Side-chain edits to a minibinder for an actinomycete NUDIX hydrolase

The starting design is a 79-residue minibinder, modelled with three strands and a helix lying against a NUDIX hydrolase from Actinomycetes.

Target sequence: MEGQQWSHGTVGAQIIILTPAGEVLLQLRDNNPLIAFPGTWCIPGGHLEPGEEPRDCVIRELQEEMQLLVAPSDVKHLFSRQRTYGFEHTFWIRRDVDVGQIRLTEGQAVELHSRPSLWGLTLGYEDHEVLREFFRDLDTGGLP

Starting design: DVKKYSDYDEKSLIKVLKIAAKRNGITLDELLKQLEEYKVKRIIFDYKKTRNKLYVFAIDKDNIVYNIGSYELTKEELQ

A model of the two together, with the target as the first chain:
Amino acid sequence: MEGQQWSHGTVGAQIIILTPAGEVLLQLRDNNPLIAFPGTWCIPGGHLEPGEEPRDCVIRELQEEMQLLVAPSDVKHLFSRQRTYGFEHTFWIRRDVDVGQIRLTEGQAVELHSRPSLWGLTLGYEDHEVLREFFRDLDTGGLP
Amino acid sequence: DVKKYSDYDEKSLIKVLKIAAKRNGITLDELLKQLEEYKVKRIIFDYKKTRNKLYVFAIDKDNIVYNIGSYELTKEELQ
């Protein structure tokens, strides 16, 4: 392709971590003005590196930002879709998480949240809609 | 004026666009011209401190996402 200054791209990938108790892990973004959606809670994730597959991206981001290791075979794709802020790939995994053992290098905090507590949070990245659909599919047996 | 490209802090947007222009070897005015030519309606930027990388995307009127670039920031750029 000749003359490509800018290429088409994916903004990022995210992963919903669901515990056996039915809670999801969320990350509080820093208040830095160079950060998208500053000071909001979000589903963990990040931006793809050149040549990186979205599934590998979320695995890498969990290791880099939280030192949380997950087996690639446990990571399930949920959907990929255009959002108002760009194109995003969403994955999920069922696993236990001990928040007290997380070594966080990105963001202000991580917390486990039950469904009732989610709706009182300010979520970035349009994550309310993602989590509503996730839980609807969980309740109806529609998850991959 | 650049405010039309983002709902967020205008000072941060100008800083991001200056960094992107410099790293692409063009002036800010030249980058702004490119944004108009591509019919960009929105700029998304995000800094990840774990990697010290600033990611910059443009979204055009048809919601096509363009990857403007990703840049390791200097200490001066972070201030």

The binder's first strand runs beside target Leu34 and Ala36, and the following loop sits among the target's acidic side chains. Its third strand pairs with the backbone of target Ser7 and Gly9, while its second helix leans on target Trp6. All structures and binding changes here come from computer prediction, not measurement. Each candidate is compared with the template, the best design so far.

The first candidate is Lys53Arg, in the binder's second strand, where lysine forms a salt bridge with target Glu49. The edit is computed to be unfavorable. Arginine keeps the charge but settles into no lasting contact, suggesting that its longer, flat-ended side chain fits this spot poorly.

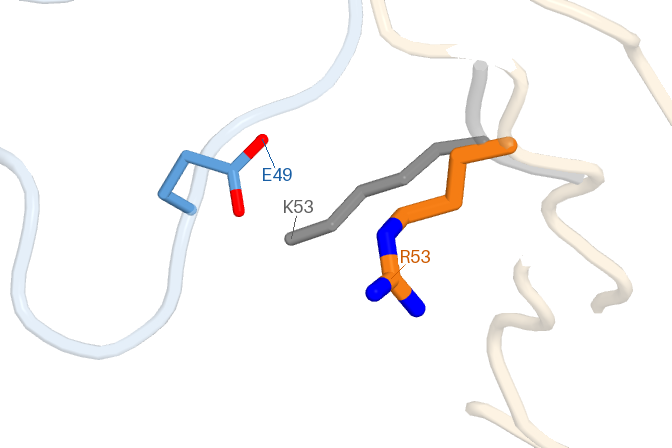
Lys53Arg beside target Glu49, with the old side chain gray, the new one orange and the target blue. Here and below, any dashes link polar atoms that lie close in one sampled model; the text counts only contacts that most of the models share.

Arg51Lys alters the binder's loop, where arginine lies against target Glu49, Arg60 and Glu64 and forms salt bridges with the glutamates. This is computed to be strongly unfavorable. Lysine retains the bridges but loses the packing, so the broad guanidinium group probably supplies a fit that charge alone cannot.

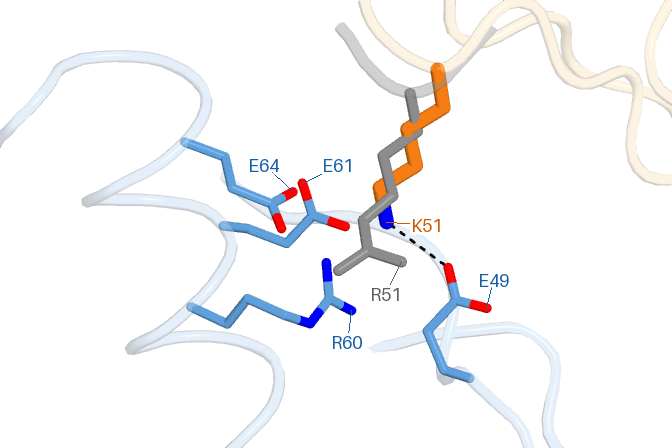
Arg51Lys with target Glu49, Arg60, Glu61 and Glu64.

In the binder's second helix, Leu35Trp replaces a leucine resting on target Trp6. The swap is computed to be unfavorable. The new ring still meets Trp6, but binder Gln34 no longer does, hinting that the extra bulk crowds this patch.

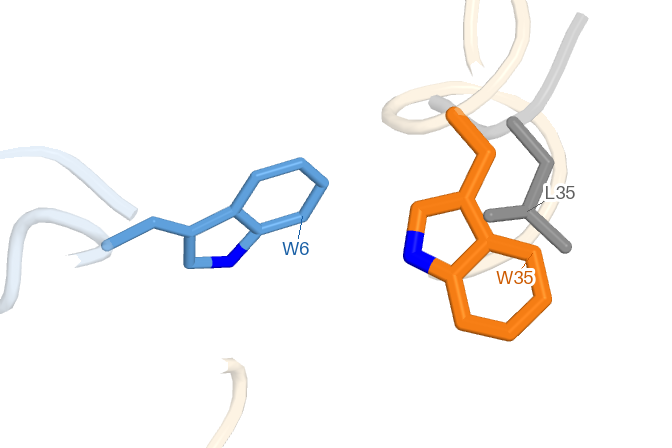
Leu35Trp next to target Trp6.

Another candidate combines Asp46His and Asn67Gln. Binder Asp46, in the first strand, forms a salt bridge with target Arg29 and hydrogen bonds with His47 and the Ala36 backbone. Binder Asn67 pairs backbone to backbone with target Ser7. Together the edits are computed to be strongly unfavorable, and no reliable bound arrangement emerges. Losing the aspartate's network is a plausible cause, though this candidate cannot separate the edits.

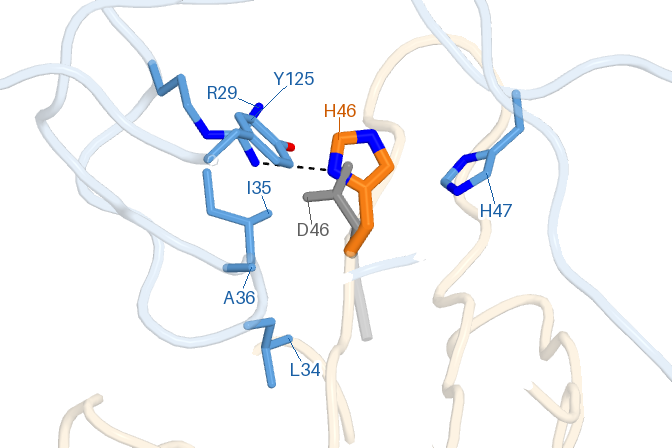
Asp46His among target Arg29, Leu34, Ile35, Ala36, His47 and Tyr125.

Lys53Gln puts a neutral amide in place of the binder lysine that pairs with target Glu49. The change is computed to be unfavorable. Glutamine makes no persistent contact, and presumably its capacity to hydrogen bond is a poor substitute for the salt bridge.

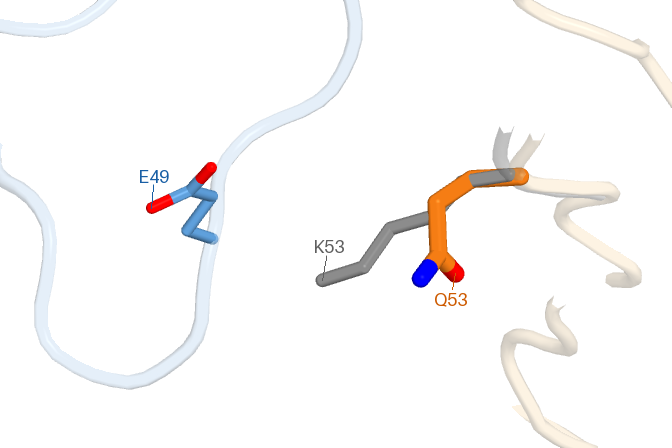
Lys53Gln near target Glu49.

Arg51Met exchanges the binder arginine bridging target Glu49 and Glu64 for a long, uncharged side chain. The effect is computed to be strongly unfavorable, with the binder's placement left uncertain. Taken with the lysine result, this suggests the site needs both arginine's charge and its shape.

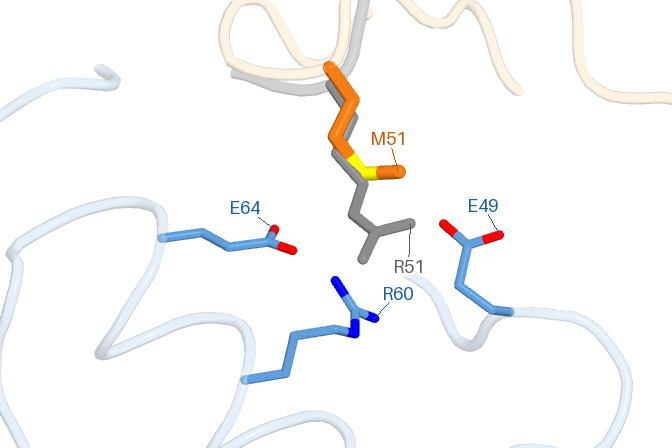
Arg51Met with target Glu49, Arg60 and Glu64.

Ile44Arg changes a residue in the binder's first strand that sits against target Tyr85. It is computed to be roughly neutral. Arginine only grazes the ring, and binder Arg42 loses its hydrogen bond to the target Thr84 backbone. The contacts do not explain why these losses cost so little.

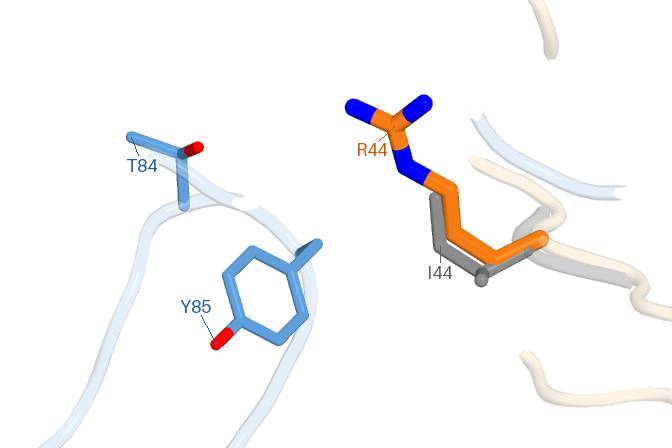
Ile44Arg beside target Thr84 and Tyr85.

On the binder's third strand, Asn67Tyr replaces the residue whose backbone pairs with target Ser7. This candidate is computed to be unfavorable. The pairing disappears and tyrosine merely brushes target Trp6. Any side chain could in principle keep a backbone bond, so the large ring may be shifting the strands out of alignment.

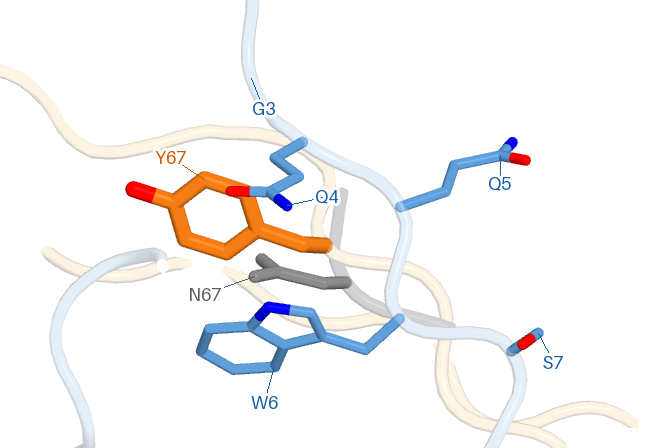
Asn67Tyr along the target stretch from Gly3 to Ser7.

Tyr38Gln removes an aromatic ring in the binder's second helix that leans on target Trp6. Binding is computed to be essentially unchanged. Glutamine also lies against Trp6, and binder Gln34 reaches target Met1, so the contact apparently does not require a ring.

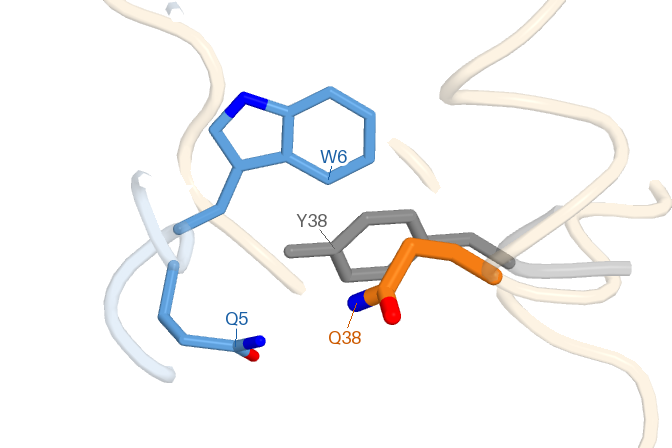
Tyr38Gln with target Gln5 and Trp6.

In the binder's loop, Lys49Gln replaces a lysine that forms a salt bridge with target Asp30, rests on Glu106 and bonds to it through the backbone. The result is computed to be unfavorable. Only the backbone bond survives, and neighboring binder Thr50 loses its hydrogen bonds to target Thr105. The lysine likely helps hold this stretch of loop in place.

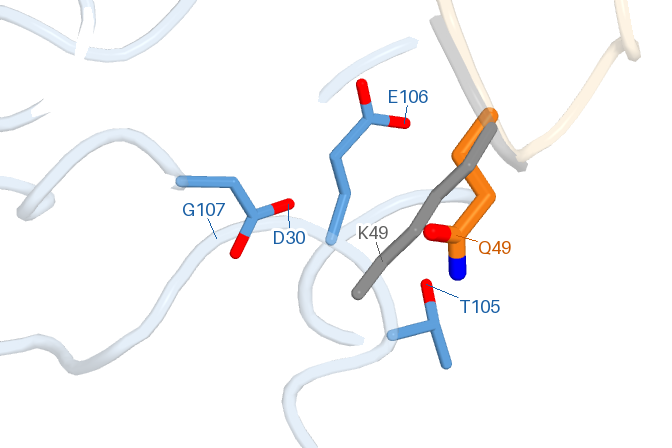
Lys49Gln among target Asp30, Thr105, Glu106 and Gly107.

Asp46Ser shortens and neutralizes the binder residue that links target Arg29, Ala36 and His47. This edit is computed to be strongly unfavorable, leaving no trustworthy model of the complex. A change here is thus enough by itself to undo the predicted interface, probably because serine, like histidine, lacks the carboxylate that serves these partners together.

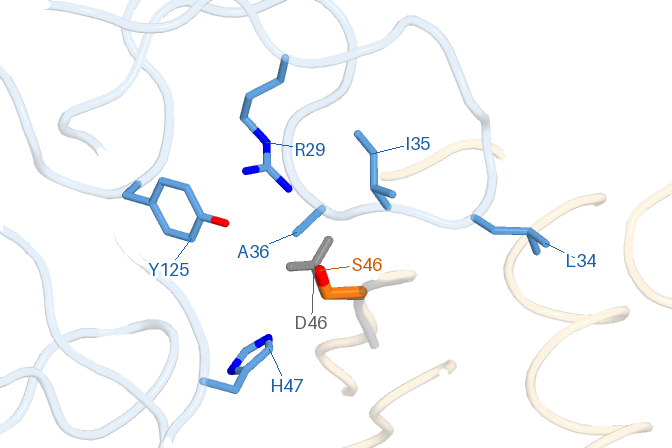
Asp46Ser surrounded by target Arg29, Leu34, Ile35, Ala36, His47 and Tyr125.

Lys53Met offers a similarly shaped but nonpolar replacement for the binder lysine paired with target Glu49. It is computed to be strongly unfavorable, and the binder cannot be placed with confidence. Arginine, glutamine and methionine all fall short here, which points to a need for lysine's particular reach and charge.

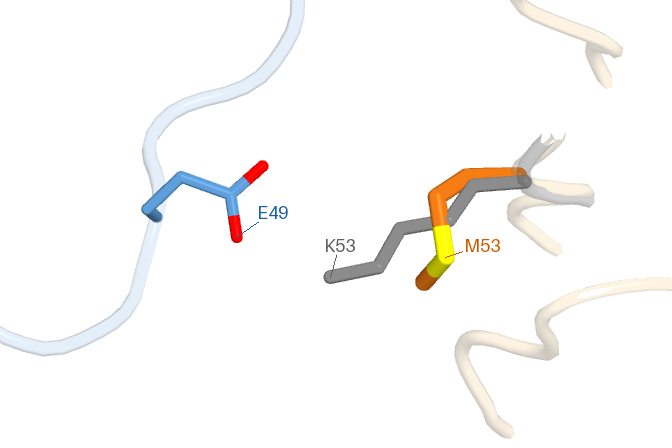
Lys53Met facing target Glu49.

Val65Leu enlarges a residue in the binder's third strand that pairs with the target Gly9 backbone and nestles against Gly9, Val11 and Gly86. The larger side chain is computed to be unfavorable. Leucine touches only Gly9, without the backbone bond, and binder Phe57 loses target Val11. Compact, strand-favoring valine seems to let the chains approach more closely.

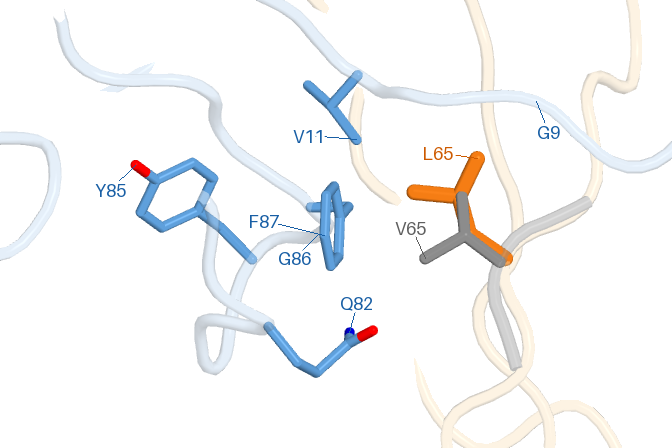
Val65Leu with target Gly9, Val11, Gln82, Tyr85, Gly86 and Phe87.

Leu35Met and Ile44Met come together, replacing binder residues that rest on target Trp6 and Tyr85, respectively. The pair is computed to be favorable and becomes the template. Binder Met35 keeps the Trp6 contact, while Met44 reaches target Val11 and Ala36 as well as Tyr85. Binder Ala58 also meets target Trp6. Flexible, unbranched side chains may fill these surfaces better, but neither edit can be credited alone.

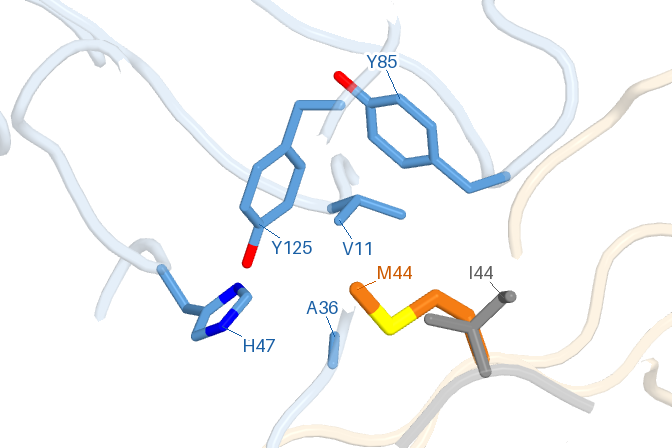
Ile44Met among target Val11, Ala36, His47, Tyr85 and Tyr125.

On that template, Phe57Trp enlarges a ring in the binder's second strand that lies against target Val11 and His47. The edit is computed to be favorable and is carried forward. Tryptophan keeps those contacts and adds a hydrogen bond to the target Tyr85 backbone, while binder Phe45 gains a backbone bond with target Ala36. The indole NH, a donor that phenylalanine lacks, is a likely reason for the gain.

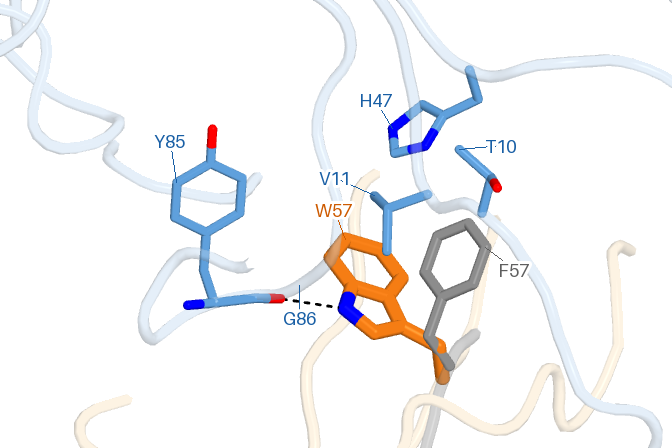
Phe57Trp with target Thr10, Val11, His47, Tyr85 and Gly86.

Asn24Gln lengthens a residue in the binder's first helix that just brushes target Gln4. Its effect is computed to be negligible, so the template stands. Glutamine only skims target Gln5 and Trp6, probably too lightly to matter.

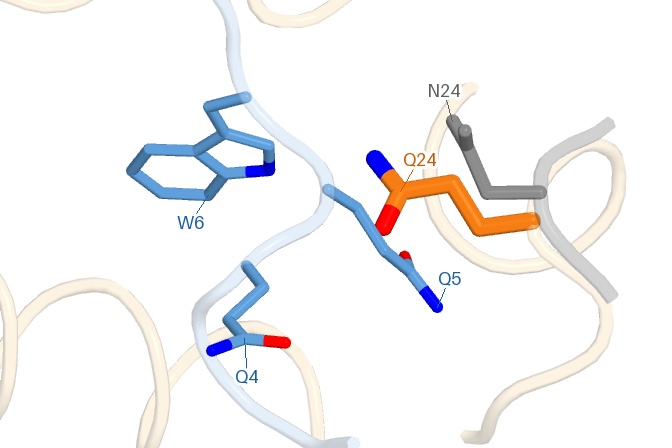
Asn24Gln near target Gln4, Gln5 and Trp6.

Tyr38Glu introduces an acid where the template's tyrosine rests on target Trp6 and now also hydrogen bonds to its backbone. The exchange is computed to be about neutral and is not kept. Glutamate retains the packing without the bond, again suggesting a tolerant position.

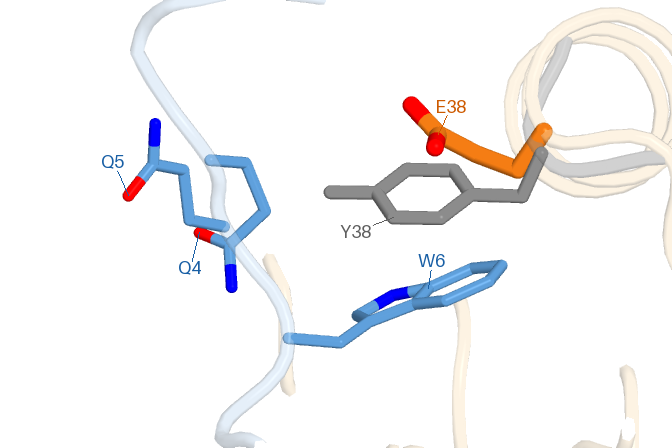
Tyr38Glu beside target Gln4, Gln5 and Trp6.

Tyr8Gln changes a loop residue near the binder's N-terminus that touches target Ala36. This candidate is computed to be favorable and takes over as the template. Glutamine keeps that contact and hydrogen bonds to the target Ile35 backbone, while binder Asp9 and Ser12 engage target Pro33. The slimmer side chain may let this region settle closer to the target's loop.

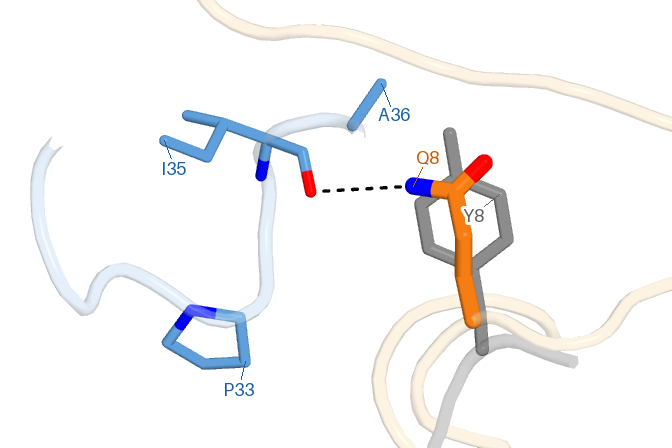
Tyr8Gln with target Pro33, Ile35 and Ala36.

Ile68Ala trims a residue in the binder's third strand that lies against target Trp6. Binding is computed to stay about the same, and the template is retained. Alanine still touches Trp6 and binder Ile43 now does too, perhaps making up for the lost bulk.

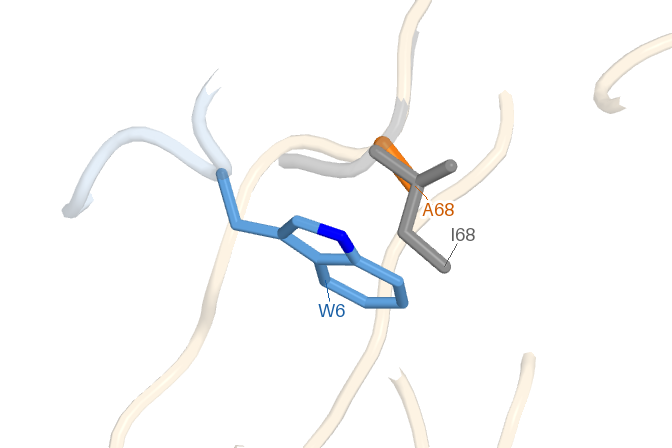
Ile68Ala next to target Trp6.

The best design carries Tyr8Gln, Leu35Met, Ile44Met and Phe57Trp. It has a confidently modelled interface and is computed to be much more favorable than the start.

Final design: DVKKYSDQDEKSLIKVLKIAAKRNGITLDELLKQMEEYKVKRIMFDYKKTRNKLYVWAIDKDNIVYNIGSYELTKEELQ

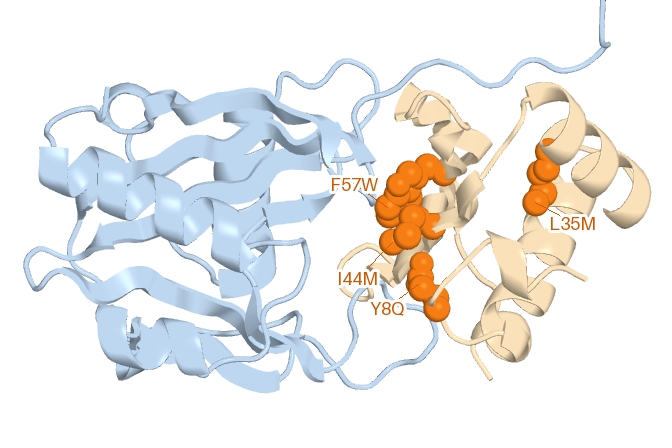
The final complex, with the target pale blue, the binder pale orange and side chains that differ from the start as orange spheres.

For this target, the predictions favor a binder with a precisely matched charged center: aspartate at binder position 46 for target Arg29 and His47, lysine at 49 for target Asp30, arginine at 51 for target Glu49 and Glu64, and lysine at 53 for target Glu49. They argue against neutral replacements there, and even against exchanging lysine and arginine at 51 or 53.

Around that center, they favor side chains that both pack and bond to the target's backbone, namely tryptophan at binder position 57 and glutamine at 8, along with methionines at 35 and 44, supported only as a pair. Binder positions 24, 38 and 68 appear tolerant of the edits tried. Extra bulk is disfavored where the fit seems close: tryptophan at binder position 35, beside target Trp6, and leucine at 65 or tyrosine at 67, where the original valine and asparagine preserve the backbone pairing with the target.